# Mutating a minibinder against a PemK/MazF family toxin

Our target was a PemK/MazF family toxin from a type II toxin-antitoxin system of Lactobacillaceae.

Target sequence: MYHQGDIVLADLSPVVGHEQNGYRPLLIVSSNDFNEFTRLVKIVPITTTNNGFPLHLALPEHLKVHGFIMTEHERTLDLNQRPNRKVEECPEETLSQALDMIFDTYK

We began with a helical minibinder of 79 residues: DAYEEALEELFEIIIEDEEGELLDELVLIFADSDGDDEVLYRKMSAFARKNGVDVSGFTREELNKVGNEVLQRALPASQ

Co-folded model of the target and the binder:
């Protein structure tokens, strides 16, 4: 079961298996209740590119996955349809900040 | 051919590592590449060499395709 705060590598290519480099790290931001009820997740992707965009949130340096959470690029995915593997859990403070940033795009 | 031999050898090494540490390492290689084919190529080359798999004659496209197919076989989609 996928949990809020999981950092996952998943194949995000349009046609699974057709891209030689379609795997991307992502953060699951949807609640555990949403994930369980719907069998879907809401995610924000992680990029290594630092372009200074205000909605990109830096991951703590100690994590295995490095880069910036793109909070403006929220997507809904069915991870049961895509190859994926959990890497680690996002620290609570960073997850909370990412959630605040995502919610600000709606209010 | 050399492509198929490298693919099978890397996949076998991944699968035979019961602790899954090599699979975790490969996963991080792809995470760090972030869609940059040159980064992926360099990291896959180092990974193959570290594990005794000769990929010296491979183009970037060939080696990156090998890495992707190894992951595809090792991380099957759940239904």

The site combined strands, bearing the target's Leu9, Tyr23 and Arg85, with neighbouring loops bearing Asn21, Thr48 and Lys64. The binder covered it with its second and fourth helices, helped by its third helix, a loop and its tail.

Every structure and binding verdict here came from computation, not experiment. A script chose the mutations, all in the binder, and each candidate was built on the running best and compared with it.

## Asparagine 68 to glycine, glutamine 72 to glycine

This pair was predicted to be neutral, so we kept the starting design. In the fourth helix, Asn68 had hydrogen-bonded to the target's Glu19 backbone and rested against Gln20, while Gly68 only grazed Tyr23. Gln72 had hydrogen-bonded to that tyrosine, and Gly72 did so through its backbone, perhaps making the side chain dispensable.

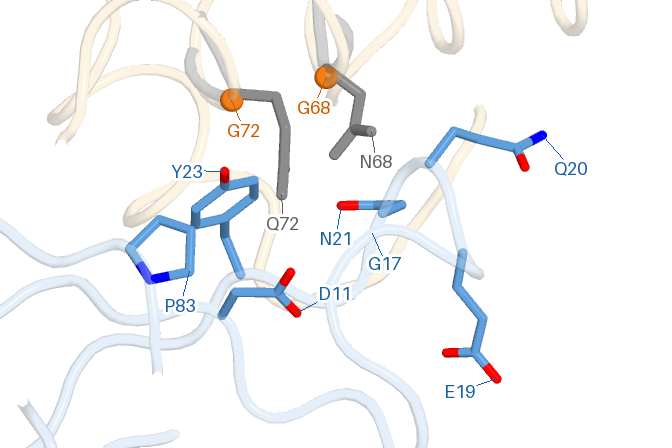
Asparagine 68 and glutamine 72 to glycine near the target's Glu19, Gln20 and Tyr23, with old side chains gray, new ones orange and target residues blue. The close-ups each come from a single predicted structure, whose polar contacts are dashed; a bond that most other predictions lack is treated as absent in the text.

## Leucine 28 to tyrosine, glycine 35 to asparagine

The prediction was strongly deleterious. On the second helix, Tyr28 kept the leucine's packing against the target's Lys64, added a hydrogen bond to it and reached Val87. Loop position 35 still only brushed the target. The binder's Asn68 gained a bond to the target's Gln20 backbone, while Asp37 lost its bond to the target's Asn21. These contacts hardly explained so large a drop.

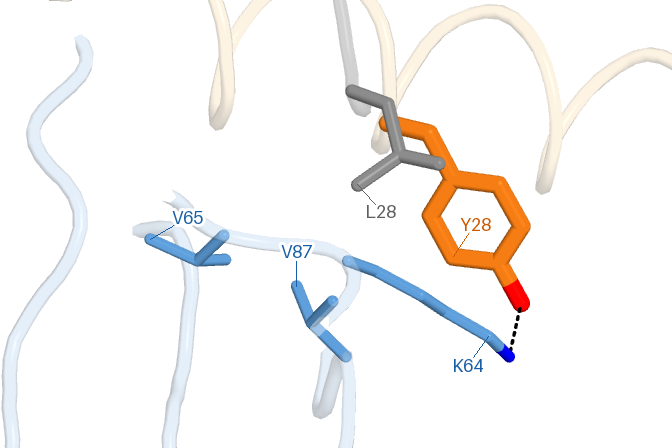
Leucine 28 to tyrosine, with the target's Lys64, Val65 and Val87.

## Leucine 40 to isoleucine, lysine 65 to arginine, glutamine 72 to arginine, leucine 75 to phenylalanine

Together, these were predicted to be highly deleterious, and the binder could no longer be placed reliably. Leu40 had touched the target's Asn21, Gln72 had bonded to Tyr23, and Leu75 had leaned on Pro83 and Arg85; Lys65 was peripheral. Crowding was plausible, but we could not single out a culprit.

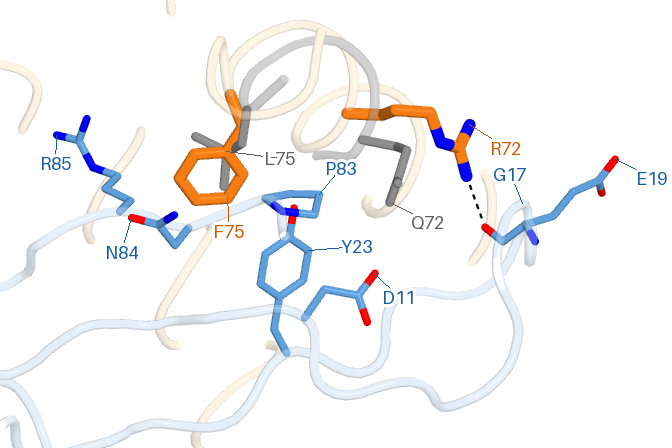
Leucine 75 to phenylalanine and glutamine 72 to arginine, with the target's Tyr23, Pro83 and Arg85.

## Aspartate 36 to glutamate, aspartate 37 to alanine

This candidate was predicted to be deleterious. Asp37, in the third helix, had hydrogen-bonded to the target's Asn21, which alanine's methyl group cannot do. Glu36 lost the aspartate's faint touch there, and the binder's Ser78 lost its backbone bond to the target's Asn80. Those polar losses may have accounted for the decline.

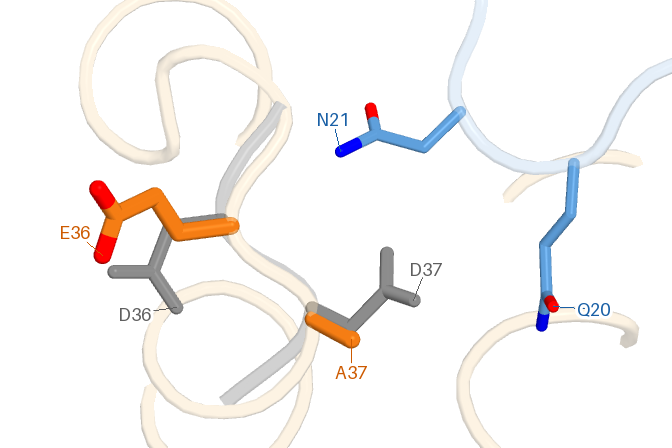
Aspartate 36 to glutamate and aspartate 37 to alanine, near the target's Gln20 and Asn21.

## Leucine 23 to tyrosine, phenylalanine 30 to isoleucine

Here the predicted effect was severely deleterious, with no dependable binding arrangement. Both positions lay on the second helix, Leu23 against the target's Arg85 and Phe30 against its Leu9 and Tyr23. Branched isoleucine may have covered that hydrophobic patch poorly, though the new tyrosine could also have interfered.

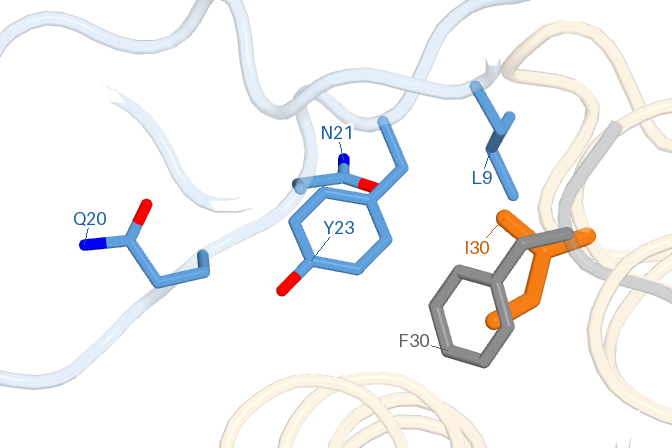
Phenylalanine 30 to isoleucine, beside the target's Leu9 and Tyr23.

## Valine 27 to methionine, alanine 31 to isoleucine, aspartate 32 to isoleucine, asparagine 64 to glutamine

These mutations were predicted to be strongly deleterious, leaving the complex uncertain. Val27 had fitted against the target's Leu9 and Arg85, and Ala31 against Pro25, whereas the binder's Asp32 and Asn64 made only glancing contact. Larger side chains may have propped the second helix away from the surface.

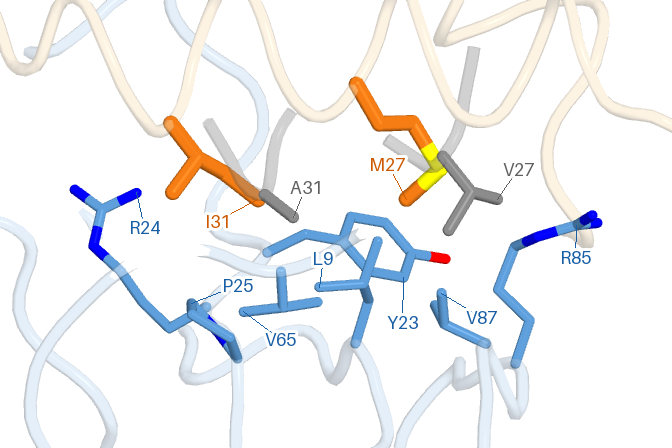
Valine 27 to methionine and alanine 31 to isoleucine, with the target's Leu9, Pro25 and Arg85.

## Glycine 35 to tyrosine, leucine 71 to tyrosine

A heavily deleterious prediction followed, without a trustworthy placement. Leu71, in the fourth helix, had packed against the target's Tyr23, where a ring might not fit. Replacing Gly35 might also have strained the loop, since glycine allows backbone angles that other residues resist.

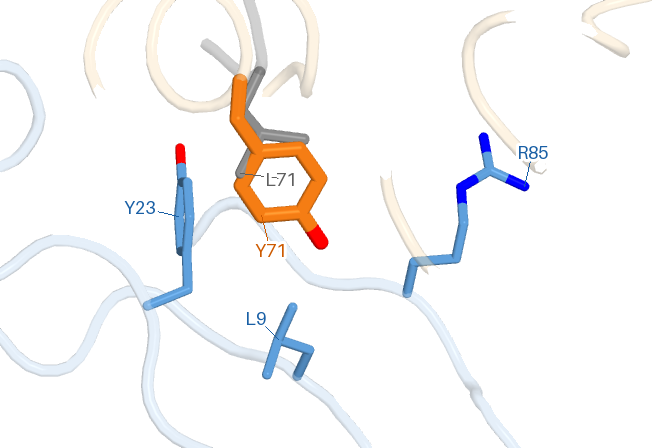
Leucine 71 to tyrosine, with the target's Leu9, Tyr23 and Arg85.

## Leucine 28 to valine, phenylalanine 30 to tyrosine

The pair was predicted to be deleterious. Val28 still met the target's Lys64, and Tyr30 still covered Leu9 and Tyr23. The binder's Asp32 even gained hydrogen bonds to the target's His66. But Asp37 and Leu40 lost their hold on the target's Asn21, and Asn68 its packing on Gln20, suggesting that this edge had loosened.

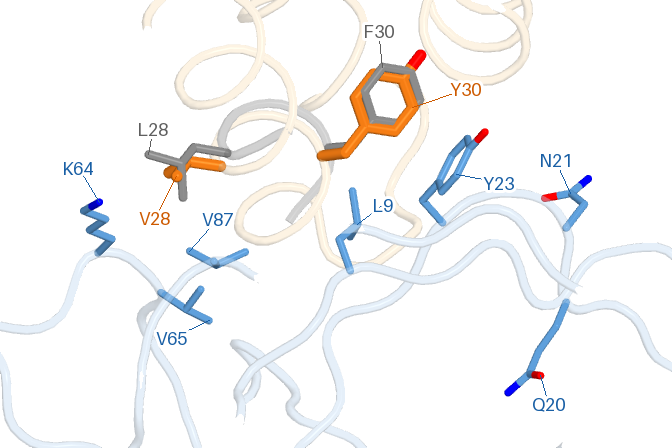
Phenylalanine 30 to tyrosine and leucine 28 to valine, with the target's Leu9, Tyr23 and Lys64.

## Glutamate 61 to aspartate, leucine 75 to isoleucine

This candidate was predicted to be beneficial and became the running best. In the tail, Ile75 kept the leucine's contacts with the target's Pro83 and Arg85 and added Tyr23 and Asn84. The binder's Gln72 now also packed on that tyrosine and bonded to the target's Asp11, while Ser78 traded its backbone bond with Asn80 for a bond to Arg85. Position 61 still only skimmed the target's Gln20, so isoleucine's shape seemed the likelier cause, although it was never tried alone.

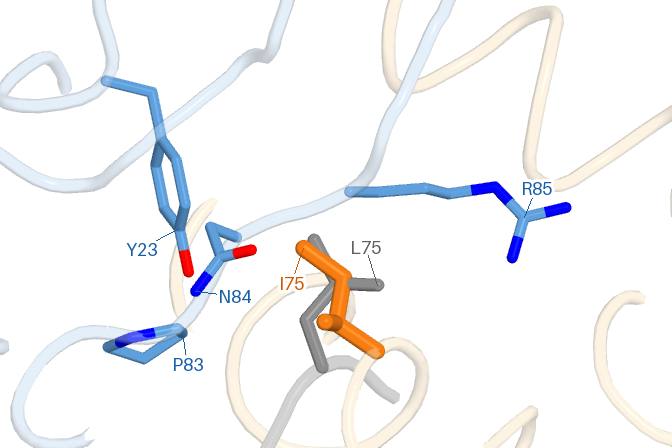
Leucine 75 to isoleucine, among the target's Tyr23, Pro83, Asn84 and Arg85.

## Aspartate 24 to asparagine, aspartate 34 to glutamate

These modest chemical changes were predicted to be strongly deleterious. Uncharged Asn24 gave up a salt bridge to the target's Arg85 and bonded to the Lys64 backbone instead. Asp34 had hydrogen-bonded to the target's Thr47 and Thr48, but the longer glutamate merely brushed Arg24. The binder shifted, pulling Phe30 off the target's Leu9, so the aspartates may have held the second helix in register.

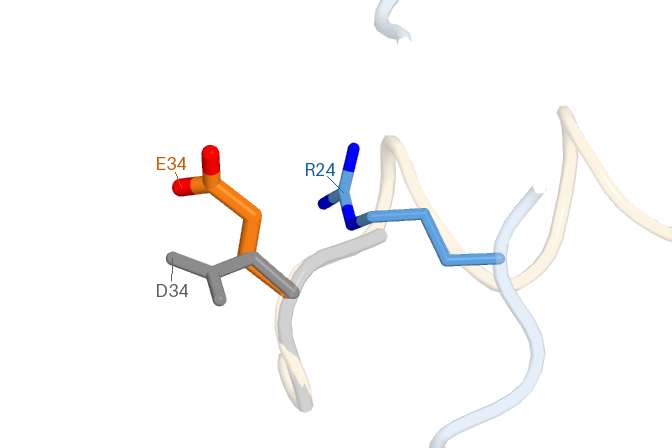
Aspartate 34 to glutamate near the target's Arg24, with the old binder laid onto the new pose.

## Leucine 23 to phenylalanine, aspartate 34 to tyrosine

The result was predicted to be severely deleterious, and no convincing complex emerged. The binder's Leu23 had rested on the target's Arg85. In the loop, a bulky ring replaced the compact carboxylate of Asp34, probably forfeiting its bonds to the target's threonines.

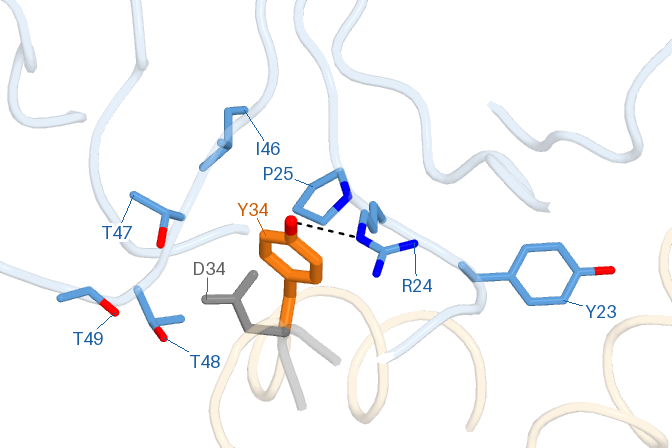
Aspartate 34 to tyrosine, near the target's Thr47 and Thr48.

## Isoleucine 15 to methionine, aspartate 32 to alanine, asparagine 68 to glycine, glutamine 72 to arginine

This combination was predicted to be highly deleterious. Position 15 stayed off the interface and position 32 at its margin, while Gly68 gave up packing on the target's Gln20. Arg72 lay against the target's Gly17, without glutamine's bonds to Asp11 and Tyr23, and the tail lost contacts with Tyr23, Asn84 and Arg85. Arginine may have been too long here.

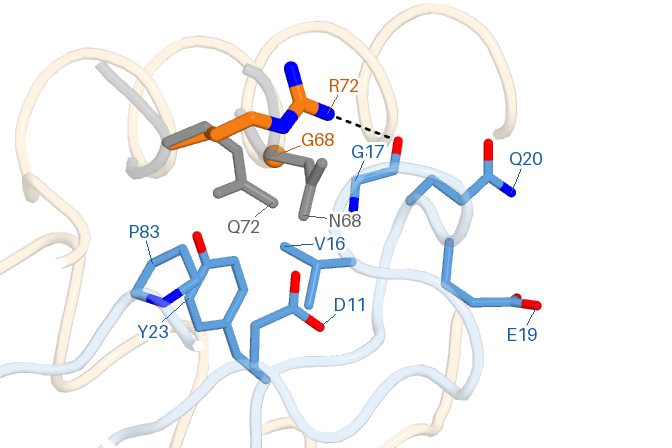
Glutamine 72 to arginine and asparagine 68 to glycine, with the target's Asp11, Gly17, Gln20 and Tyr23.

## Phenylalanine 30 to tryptophan, aspartate 32 to glutamate, leucine 71 to phenylalanine, glutamine 79 to isoleucine

We saw a strongly deleterious prediction, with the binder's position unresolved. Phe30 and Leu71 had shared the target's Tyr23, and enlarging both may have overfilled that space. Isoleucine also lacked the amide of Gln79, which had bonded to the target's Asn84 backbone. Asp32 had been marginal.

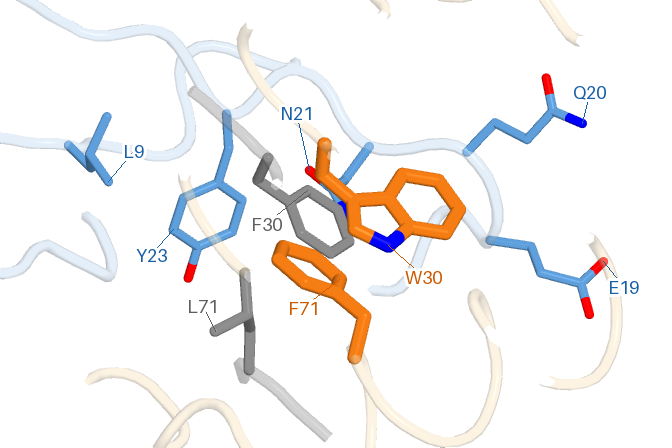
Phenylalanine 30 to tryptophan and leucine 71 to phenylalanine, around the target's Leu9 and Tyr23.

## Leucine 23 to lysine, serine 33 to leucine, leucine 40 to serine, leucine 71 to serine

These were predicted to be severely deleterious, yielding no reliable fit. The leucines, which had packed on the target's Arg85, Asn21 and Tyr23 respectively, all became polar, and the lysine risked repelling Arg85. Leucine in place of small Ser33 may also have crowded the target's Asn21.

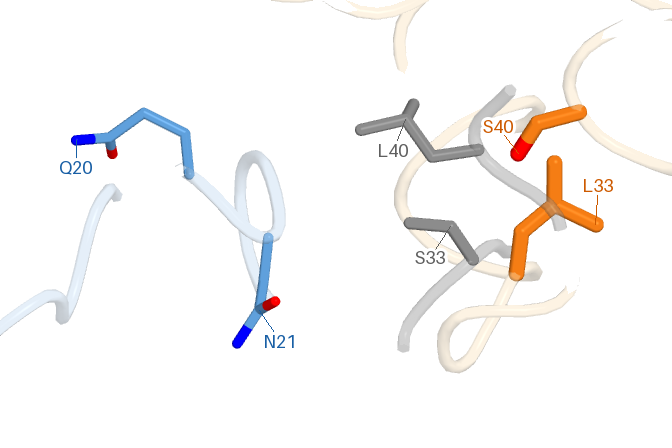
Serine 33 to leucine and leucine 40 to serine, beside the target's Gln20 and Asn21.

## Leucine 23 to phenylalanine, glutamine 72 to arginine

This pair was predicted to be deleterious. Phe23 preserved packing on the target's Arg85, hinting that Tyr34 had been the greater problem in their earlier pairing. Phe30 gained contact with the target's Asn21, but Arg72 lost glutamine's bonds to Asp11 and Tyr23, hardly reaching the latter.

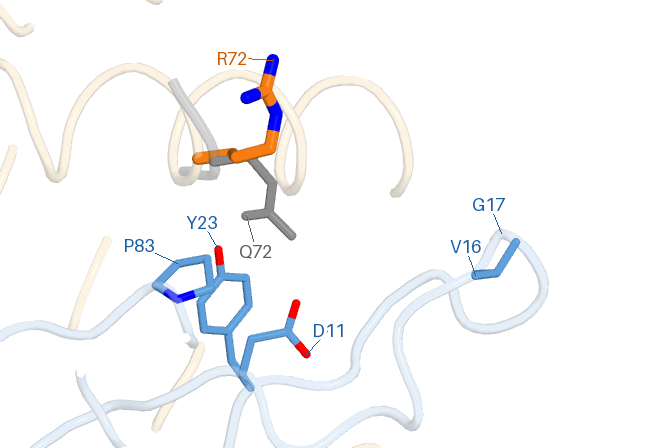
Glutamine 72 to arginine, with the target's Asp11, Gly17 and Tyr23.

## Glutamate 12 to arginine, glycine 20 to asparagine, asparagine 68 to glycine, glutamine 72 to glycine

The set was predicted to be beneficial and became the running best. Position 12 stayed off the interface, and position 20 still only grazed the target's Arg85. Gly68 gave up packing on the target's Gln20, and Gly72 lost the Asp11 bond but held Tyr23 through its backbone.

The tail rearranged. Ile75 left the target's Tyr23 and formed a backbone bond with Asn84, and Ala77 settled against Gln81 and Arg82, while Ser78 and Gln79 lost their bonds to Arg85 and Asn84. The glycines may have allowed this, but they had been neutral on the starting design, so no single mutation earned the credit.

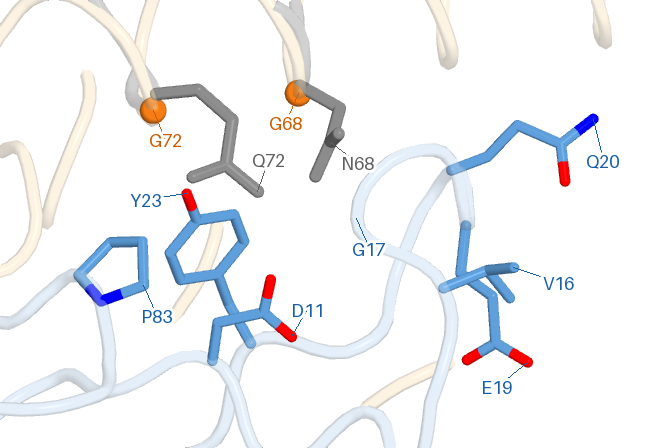
Glutamine 72 and asparagine 68 to glycine, with the target's Asp11, Gln20 and Tyr23.

## The design and its target

That last candidate was the overall best, with a confidently modelled interface and a far better predicted ranking than the start. It carried Asp61 and Ile75, followed by Arg12, Asn20, Gly68 and Gly72.

Final sequence: DAYEEALEELFRIIIEDEENELLDELVLIFADSDGDDEVLYRKMSAFARKNGVDVSGFTRDELNKVGGEVLGRAIPASQ

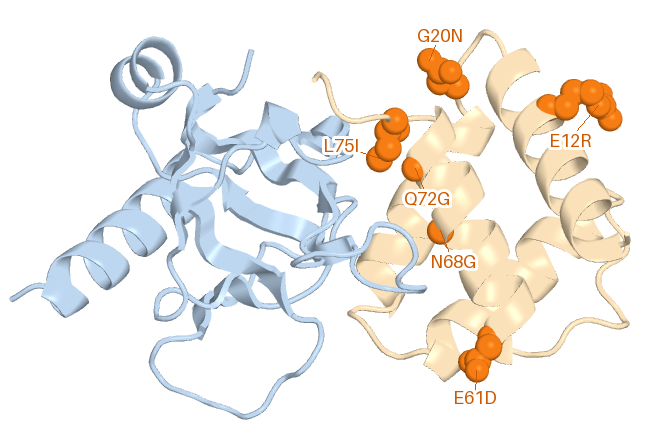
The final complex, with the target pale blue, the binder pale orange and side chains differing from the start as orange spheres.

So what did this target want? Bearing in mind that mutations always came in groups, the predictions favored a closely fitted hydrophobic face: the binder's Val27 and Phe30 on the target's Leu9, Phe30 and Leu71 on Tyr23, and little Ala31 on Pro25. Around it, the binder's Leu23, Leu28 and Leu40 rested on the target's Arg85, Lys64 and Asn21.

They favored short acidic anchors, with the binder's Asp24 facing the target's Arg85 and Asp34 facing Thr47 and Thr48, plus a polar partner for Asn21, finally Ser33. Glycine was tolerated at binder positions 68 and 72, while Ile75 and the tail's backbone engaged the target from Asn80 to Arg85.

The predictions disfavored candidates that added bulk to the central face, made its leucines polar, altered the acidic anchors or put arginine at binder position 72.